Designing a minibinder against a Pseudomonas TIGR02646 family protein

An exposed isoleucine marks this site on the target, a TIGR02646 family protein from Pseudomonas. It belongs to a hydrophobic, largely helical patch bordered by lysines and a row of glutamates. The starting design, a 65-residue minibinder, lays two helices against this surface.

Target sequence: MIKVNRTRRPAAIKENSIPWRNDYLLAVASQDKVKIKTTESRYRNKAIKNELQKMFSKKCAFCESLIEHISYSHIEHFKPKSKYRGKAFQWSNLLLACGVCNGKAYKGDNFPLKNEDGPIINPTLENPSDHLSFTYDEAAGAAIIKSKSKRGETTLTLLGLNRTDLIISRSQIIKKIYALHLIYKNQKTPQEIKSEILEILNEAATATQQYSAFAKALLP

Starting binder sequence: MSEFEIILERFEKLVKKYEKKPKNPKKRRLFRVFIKFFLRFFLNGSKSSVYKAFNIFKEFFKSFK

Here is the predicted structure of the unmutated complex.
């Protein structure tokens, strides 16, 4: 999870967020199941999807895994629309997220309150590194996230950010970054090798790269 | 040490062995290009393909005599 700077709302949000919200809230108040379904899905819009794809560099906002085939199902409500209906079309409430982090086994419709050690971390509003540490455990050969706060622990647990499949995927990339980091720190390493490694480490720490929070923690 | 740390250490030693041997400007440029290519390939390649690439570079560097 890295800090992501929110881009300007697309024209679709600027033009439609208020009438879409009003229609949705009226449908909910009327208990009309057909109108609820029709009005609640209007955020599934090509311009919104394309802007989120750009803002998050095709990565999940939570786990930083690349999403190979970005669809409308990857438009995530940070505050779930089922519990925060007035925020269903608010630009600041929309993220790009993978199907696993947003799935019922993890985030789903859950949004822990302050008295439940929530809310979870919003990477567009705050720096995730204030609440989470991104470490490579050499003994285990594993890229592991650790909590630095109660909100960090809630985020880590709810989103399953150390689930087995995710640790495996991260570790395949980060173990090579870690090896480069060790060679860079070796005093005997030729300068020509060190300069190329530093370029690689800086690139791996950029917002466009998978699991860049771990690569950033391994910068010299 | 991991397998990846071992192969990087072997590559470092190979580079040290040959870094002063190419006196031809064209060969020195090729030497730098292969270092860059190997490190980039190391990052993205499979274990077996990285070992194959290392052996190719080893044989290529021998030609700098």
């Amino acid at each position: 999870m890295i800090k992501v700077n929110r881009t300007r709302r697309p024209a679709a949000i600027k033009e439609n967020s208020i009438p879409w919200r009003n229609d949705y809230l009226l449908a909910v108040a009327s208990q009309d199941k057909v109108k609820i379904k029709t009005t609640e899905s209007r955020y599934r819009n090509k311009a919104i999807k394309n802007e989120l794809q750009k803002m998050f560099s095709k990565k999940c906002a939570f786990c930083e895994s690349l999403i190979e085939h970005i669809s409308y199902s990857h438009i995530e409500h940070f505050k779930p629309k089922s519990k925060y209906r007035g925020k269903a079309f608010q630009w600041s409430n929309l993220l790009l997220a993978c199907g696993v982090c947003n799935g019922k086994a993890y985030k789903g419709d859950n949004f822990p309150l302050k008295n439940e050690d929530g809310p979870i971390i919003n990477p567009t509003l705050e720096n995730p590194s204030d609440h989470l540490s991104f470490t490579y455990d050499e003994a285990a050969g594993a890229a592991i996230i650790k909590s630095k706060s109660k909100r960090g622990e809630t985020t880590l647990t709810l989103l399953g950010l150390n689930r087995t499949d995710l640790i495996i995927s991260r570790s395949q990339i980060i173990k090579k970054i870690y090896a480069l980091h060790l060679i860079y720190k070796n005093q005997k390493t030729p300068q020509e090798i060190k300069s190329e490694i530093l370029e690689i480490l800086n690139e791996a720490a950029t917002a466009t790269q998978q699991y860049s929070a771990f690569a950033k923690a391994l910068l010299p | 040490m991991s397998e990846f740390e071992i192969i990087l250490e072997r590559f470092e030693k190979l580079v040290k062995k040959y870094e002063k041997k190419p006196k031809n400007p064209k060969k020195r440029r090729l030497f730098r290009v292969f270092i860059k290519f190997f490190l980039r390939f190391f990052l993205n390649g499979s274990k077996s393909s990285v070992y194959k690439a290392f052996n190719i570079f080893k044989e290529f560097f021998k030609s700098f005599k």

Every structure described here, and every gain, loss or lack of change in binding, is a computational estimate and not a measurement.

1. Applied to the starting binder, Glu12Asp with Leu39Gln is predicted to be highly detrimental to binding. Binder Glu12, in helix 1, hydrogen-bonds to target Thr189, while Leu39, in helix 2, rests against target Glu196. The variant yields no reliable bound structure. Aspartate may be too short to keep the hydrogen bonds, and glutamine too polar for its surroundings, but their effects cannot be separated. The starting binder remains the working design.

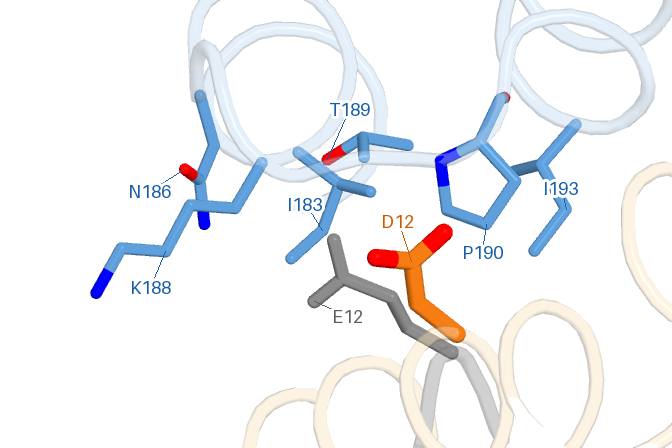
Glu12Asp laid onto the earlier pose near target Thr189, Pro190 and Ile193, with the old side chain gray, the new one orange and target residues blue. Each close-up shows one of several predicted models, with close polar atoms joined by dashes; some don't hold up in repeat predictions, and the text doesn't count them.

2. Set against the working design, the variant with Arg32Gln, Leu39Met and Arg40Trp is predicted to bind far more weakly. All three edits lie in helix 2, where Arg32 touches target Glu192 and Arg40 forms salt bridges with target Glu199 and Glu203. The variant cannot be placed with confidence. Removing positive charge opposite these glutamates is a plausible cost, although the methionine may also contribute.

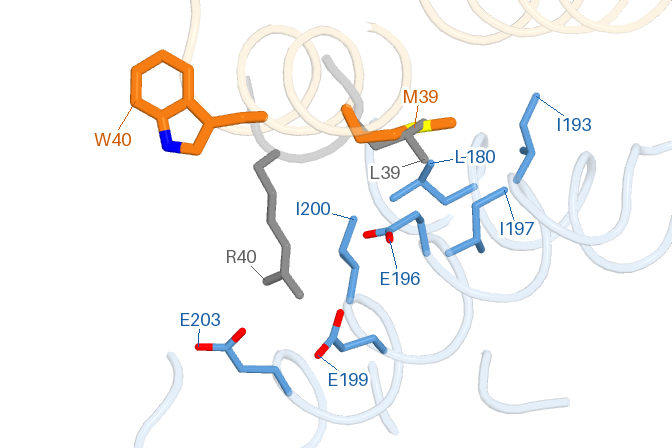
Leu39Met and Arg40Trp beside target Glu196, Glu199, Ile200 and Glu203.

3. With Tyr18Leu, the modelled binder appears to hold the target about as tightly as before. Neither side chain at this helix 1 position makes lasting contact with the target, which probably explains the tolerance. The working design is unchanged.

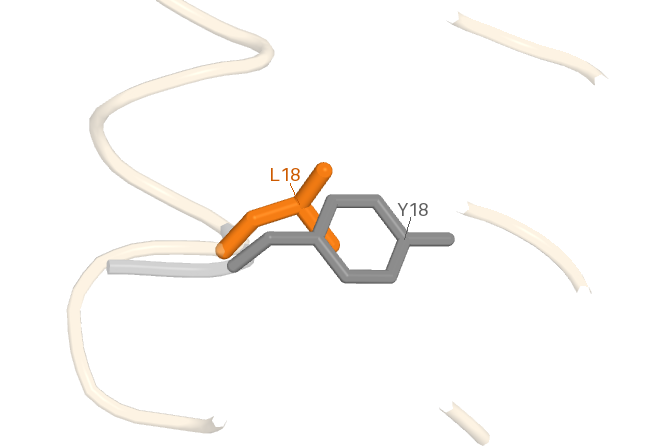
Tyr18Leu, with no target residue near enough to be drawn.

4. Computationally, the binder carrying Phe11Leu binds much less favorably than the working design. Phe11, in helix 1, lies against the target's exposed isoleucine, Ile193, and the variant has no dependable binding arrangement. Since leucine is also hydrophobic, the ring's size or shape seems to matter, either for covering Ile193 or for supporting the binder's own fold.

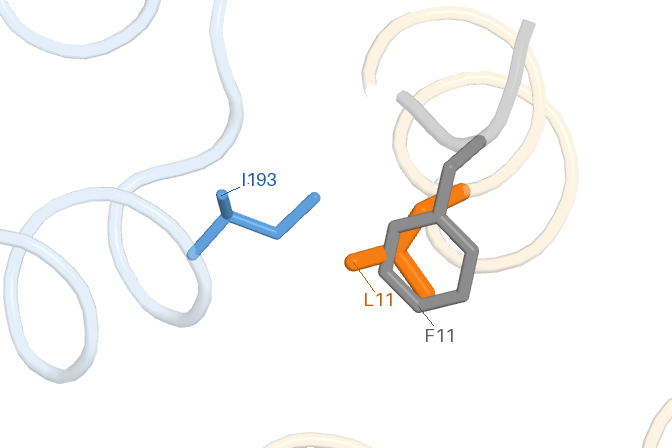
Phe11Leu next to target Ile193.

5. Predicted binding strength for the variant with Leu8Tyr and Arg32Gly is lower than for the working design. Leu8, in helix 1, nestles among target Ala179, Leu180 and Ile183, whereas tyrosine meets Ile183 and Ile193. Gly32 gives up the contact with target Glu192 and only grazes Glu196. Binder Phe4 also loses its packing, though Leu39 and Leu43 gain some. The larger ring may fit poorly, and glycine may loosen helix 2.

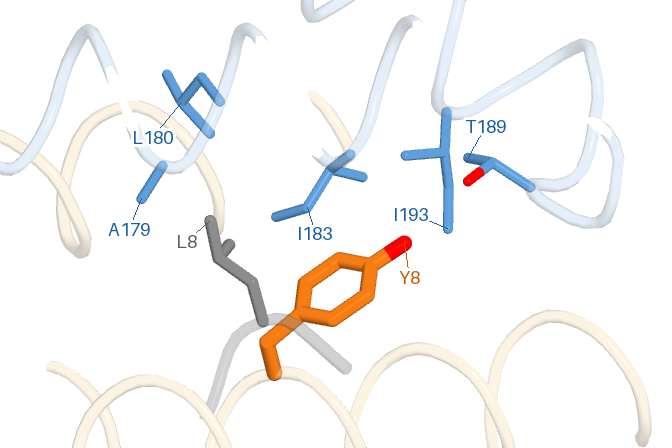
Leu8Tyr among target Ala179, Leu180, Ile183 and Ile193.

6. Applied together, Phe4Asp, Pro25Ser and Lys36Arg are predicted to benefit binding. In helix 2, Arg36 keeps lysine's packing against target Glu196 and adds salt bridges to Glu196 and Glu199. In helix 1, Asp4 only brushes target Lys175 and Lys176, where phenylalanine packed, but its charge complements theirs. Position 25 stays off the interface, and binder Leu43 loses a backbone hydrogen bond to Lys176. Better charge matching is a reasonable inference, though no single edit can be credited. This variant becomes the working design.

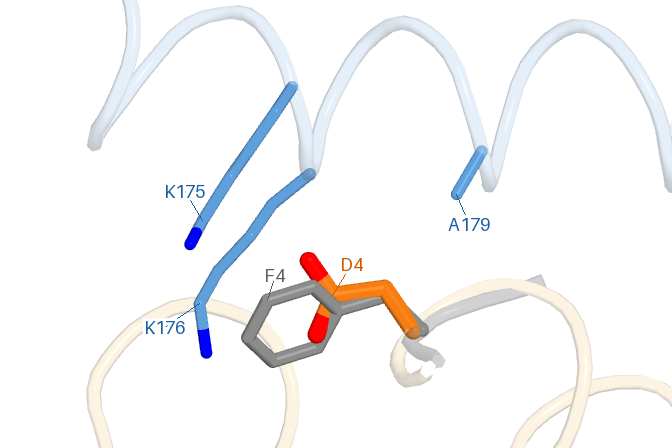
Phe4Asp beside target Lys175, Lys176 and Ala179.

7. Compared with the new working design, the variant with Lys21Phe and Arg40Tyr is expected to bind more weakly. Loop position 21 has no stable target contact before or after. Tyr40 forfeits the salt bridges to target Glu199 and Glu203 and scarcely reaches Ile200. The binder also shifts, so that its Asp4 pairs with target Lys175 while its Glu5 leaves target Ala179 and Leu182. The lost arginine is the likelier cause.

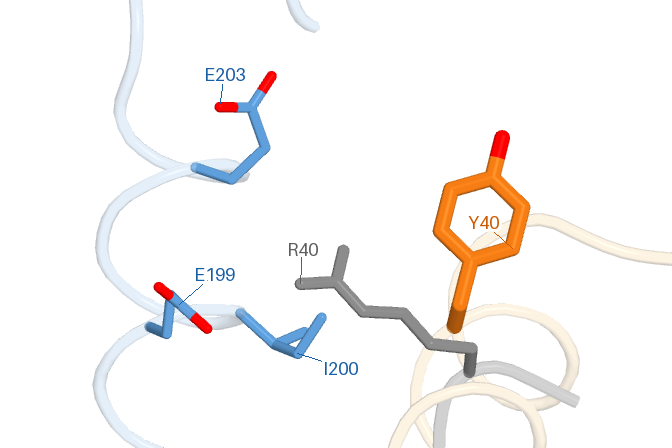
Arg40Tyr facing target Glu199, Ile200 and Glu203.

8. With Tyr18Leu and Lys27Glu, the binder is predicted to hold the target more tightly. Neither position 18 nor position 27, in helix 2, steadily touches the target in either form, but binder Leu39 gains packing against target Ile197 and Ile200. The effect seems indirect, and the contacts do not reveal its origin. Tyr18Leu alone is neutral in variant 3, which hints at Lys27Glu, although the background has since changed. Both edits are carried forward.

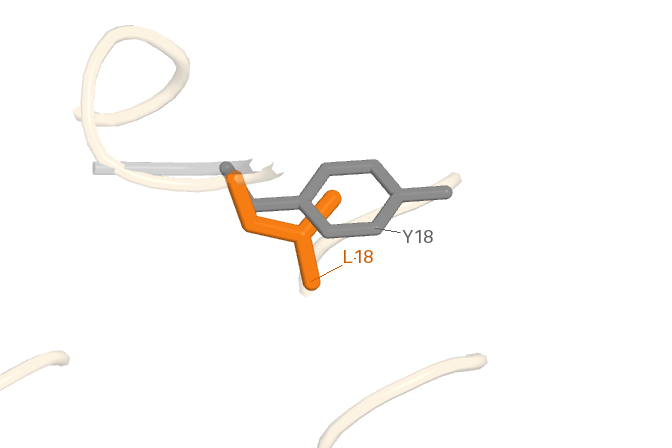
Tyr18Leu, shown with no target residue in range.

9. Computationally, the binder carrying Leu39Met compares very unfavorably with the working design. Leu39 now sits against target Glu196, Ile197 and Ile200, and with methionine no trustworthy complex emerges. Branched leucine may fit this surface in a way that the longer, more flexible methionine does not.

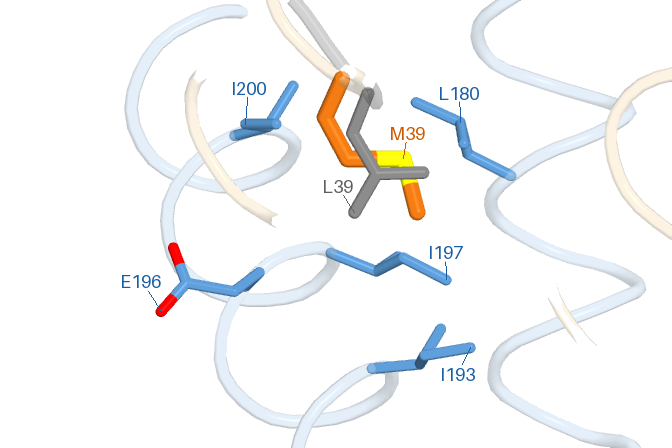
Leu39Met near target Glu196, Ile197 and Ile200.

10. Computed binding strength for the variant with Asp4Gln and Leu8Trp is far lower than for the working design. Before these edits, Asp4 forms a salt bridge with target Lys176, and Leu8 contacts target Ala179, Leu180 and Ile183. Afterward, the binder's placement is uncertain. Glutamine removes the charge and tryptophan may crowd the patch, so either could be responsible.

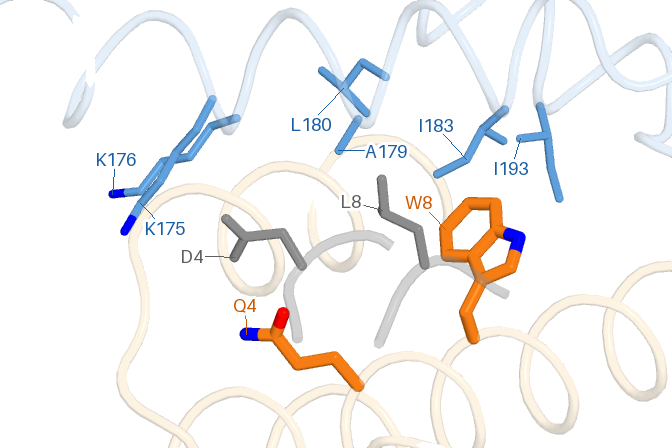
Leu8Trp and Asp4Gln near target Lys176, Ala179, Leu180 and Ile183.

11. Applied to the working design, Glu5Met is predicted to be beneficial for binding. Glu5, in helix 1, lies on target Ala179 and Leu182, with its negative charge close to target Glu138. Methionine keeps the packing, extends it to target Ile183 and carries no charge. Relief of repulsion and better hydrophobic coverage probably both help. The edit joins the working design.

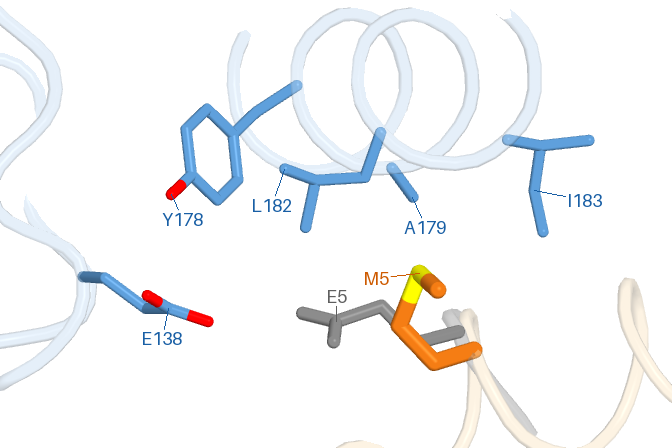
Glu5Met with target Glu138, Ala179, Leu182 and Ile183.

12. Against this updated working design, the Leu39Met variant is predicted to bind more weakly. Met39 retains target Ile200 but loses Glu196 and Ile197. Nearby, binder Leu43 moves from target Ile177 to Ile200, and binder Arg40 loses its packing on Ile200. The penalty is milder than in variant 9, yet it again suggests that leucine's shape suits the site. Leu39 stays.

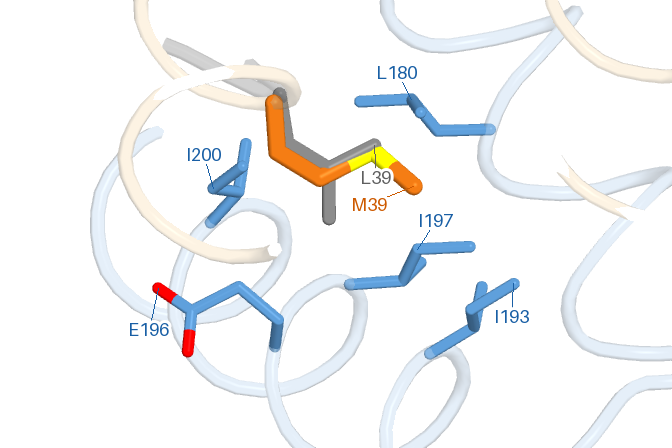
Leu39Met amid target Leu180, Glu196, Ile197 and Ile200.

13. With Phe11Leu, Val33Arg and Leu39Met, the modelled binder appears to bind far less tightly. Leu11 still touches target Ile193, Met39 trades target Glu196 for Ile193, and position 33 in helix 2 remains off the interface. Binder Arg32, Arg40 and Leu43 lose packing, and binder Glu19 approaches the like-charged target Glu192. The result agrees with the separate penalties for Phe11Leu and Leu39Met, leaving the effect of Val33Arg unknown.

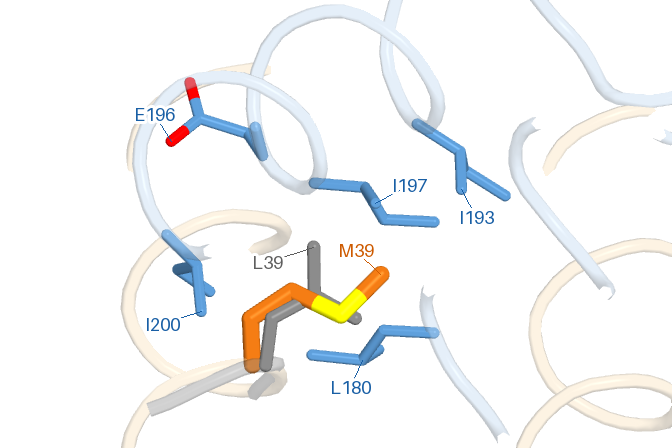
Leu39Met alongside target Ile193, Ile197 and Ile200.

14. Computationally, the binder carrying Val15Ile, Phe41Asn and Leu43Val binds less favorably than the working design. In helix 1, Ile15 preserves valine's contacts with target Pro190 and Ile193. In helix 2, Leu43 rests on target Ile177, which the shorter valine merely skims, and position 41 makes no regular target contact either way. Binder Arg32 also loses its packing and salt bridge with target Glu192. Reduced reach or a less stable helix could explain the decline, since valine and asparagine are both relatively poor helix formers.

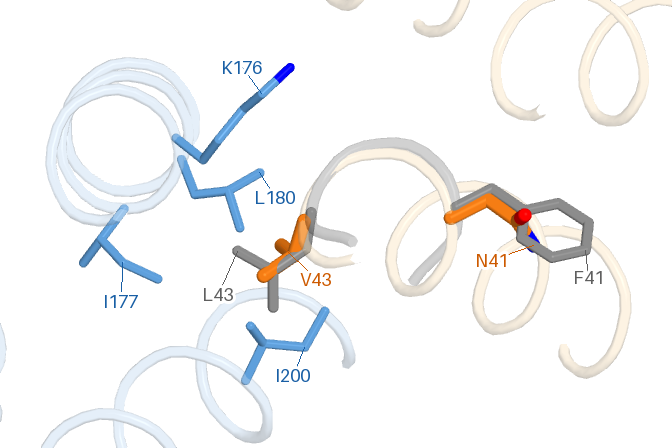
Leu43Val and Phe41Asn with target Lys176, Ile177, Leu180 and Ile200.

15. Predicted binding strength for the Arg32Phe variant is much lower than for the working design. Phenylalanine still lies against target Glu192 but cannot reproduce arginine's salt bridge. Binder Arg28 loses its own bridge to Glu192, binder Glu19 comes near that same negative charge, and Leu39 parts from target Ile200. This single edit suggests that position 32 needs positive charge as well as contact.

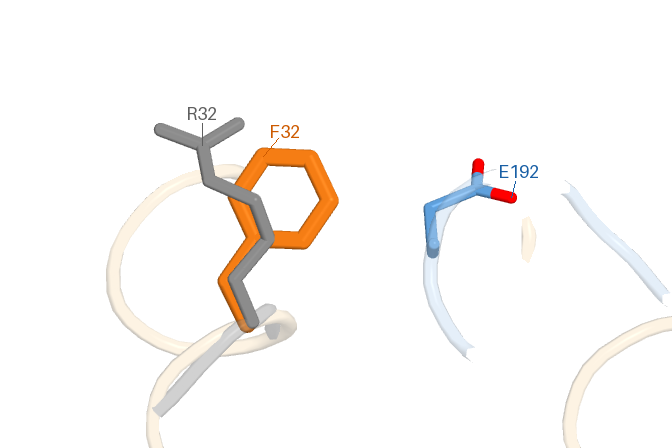
Arg32Phe opposite target Glu192.

The best design overall is variant 11, which carries Phe4Asp, Glu5Met, Tyr18Leu, Pro25Ser, Lys27Glu and Lys36Arg. It is predicted to bind far better than the starting design, and its interface is modelled with confidence.

Final binder sequence: MSEDMIILERFEKLVKKLEKKPKNSKERRLFRVFIRFFLRFFLNGSKSSVYKAFNIFKEFFKSFK

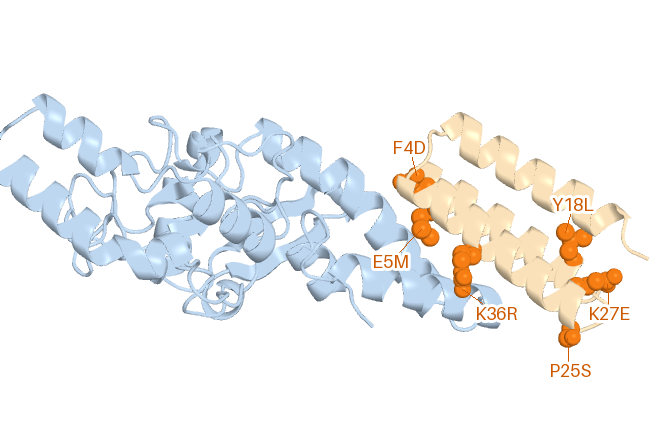
The whole final complex, with the target pale blue, the binder pale orange and side chains that differ from the start as orange spheres.

For this target, the predictions favor a closely fitted hydrophobic center. On binder helix 1, Met5 and Leu8 cover the target patch around Ala179 and Ile183, while Phe11 and Val15 meet Ile193. On helix 2, Ile35 also touches Ile193, Leu39 fits against target Ile197 and Ile200, and Phe42 and Leu43 reach target Leu180 and Ile177, respectively.

Around that center, they favor complementary polar groups. Binder arginines at 28, 32, 36 and 40 pair with target Glu192, Glu196, Glu199 and Glu203, and binder Asp4 pairs with target Lys176. Binder Glu12 and Lys16 hydrogen-bond to the target loop at Thr189 and Lys188.

The clearest predicted liabilities, each isolated by a single edit, are glutamate at binder position 5, leucine at 11, phenylalanine at 32 and methionine at 39. Combined edits argue more tentatively against aromatic side chains at 8 or 40 and shorter ones at 12 or 43.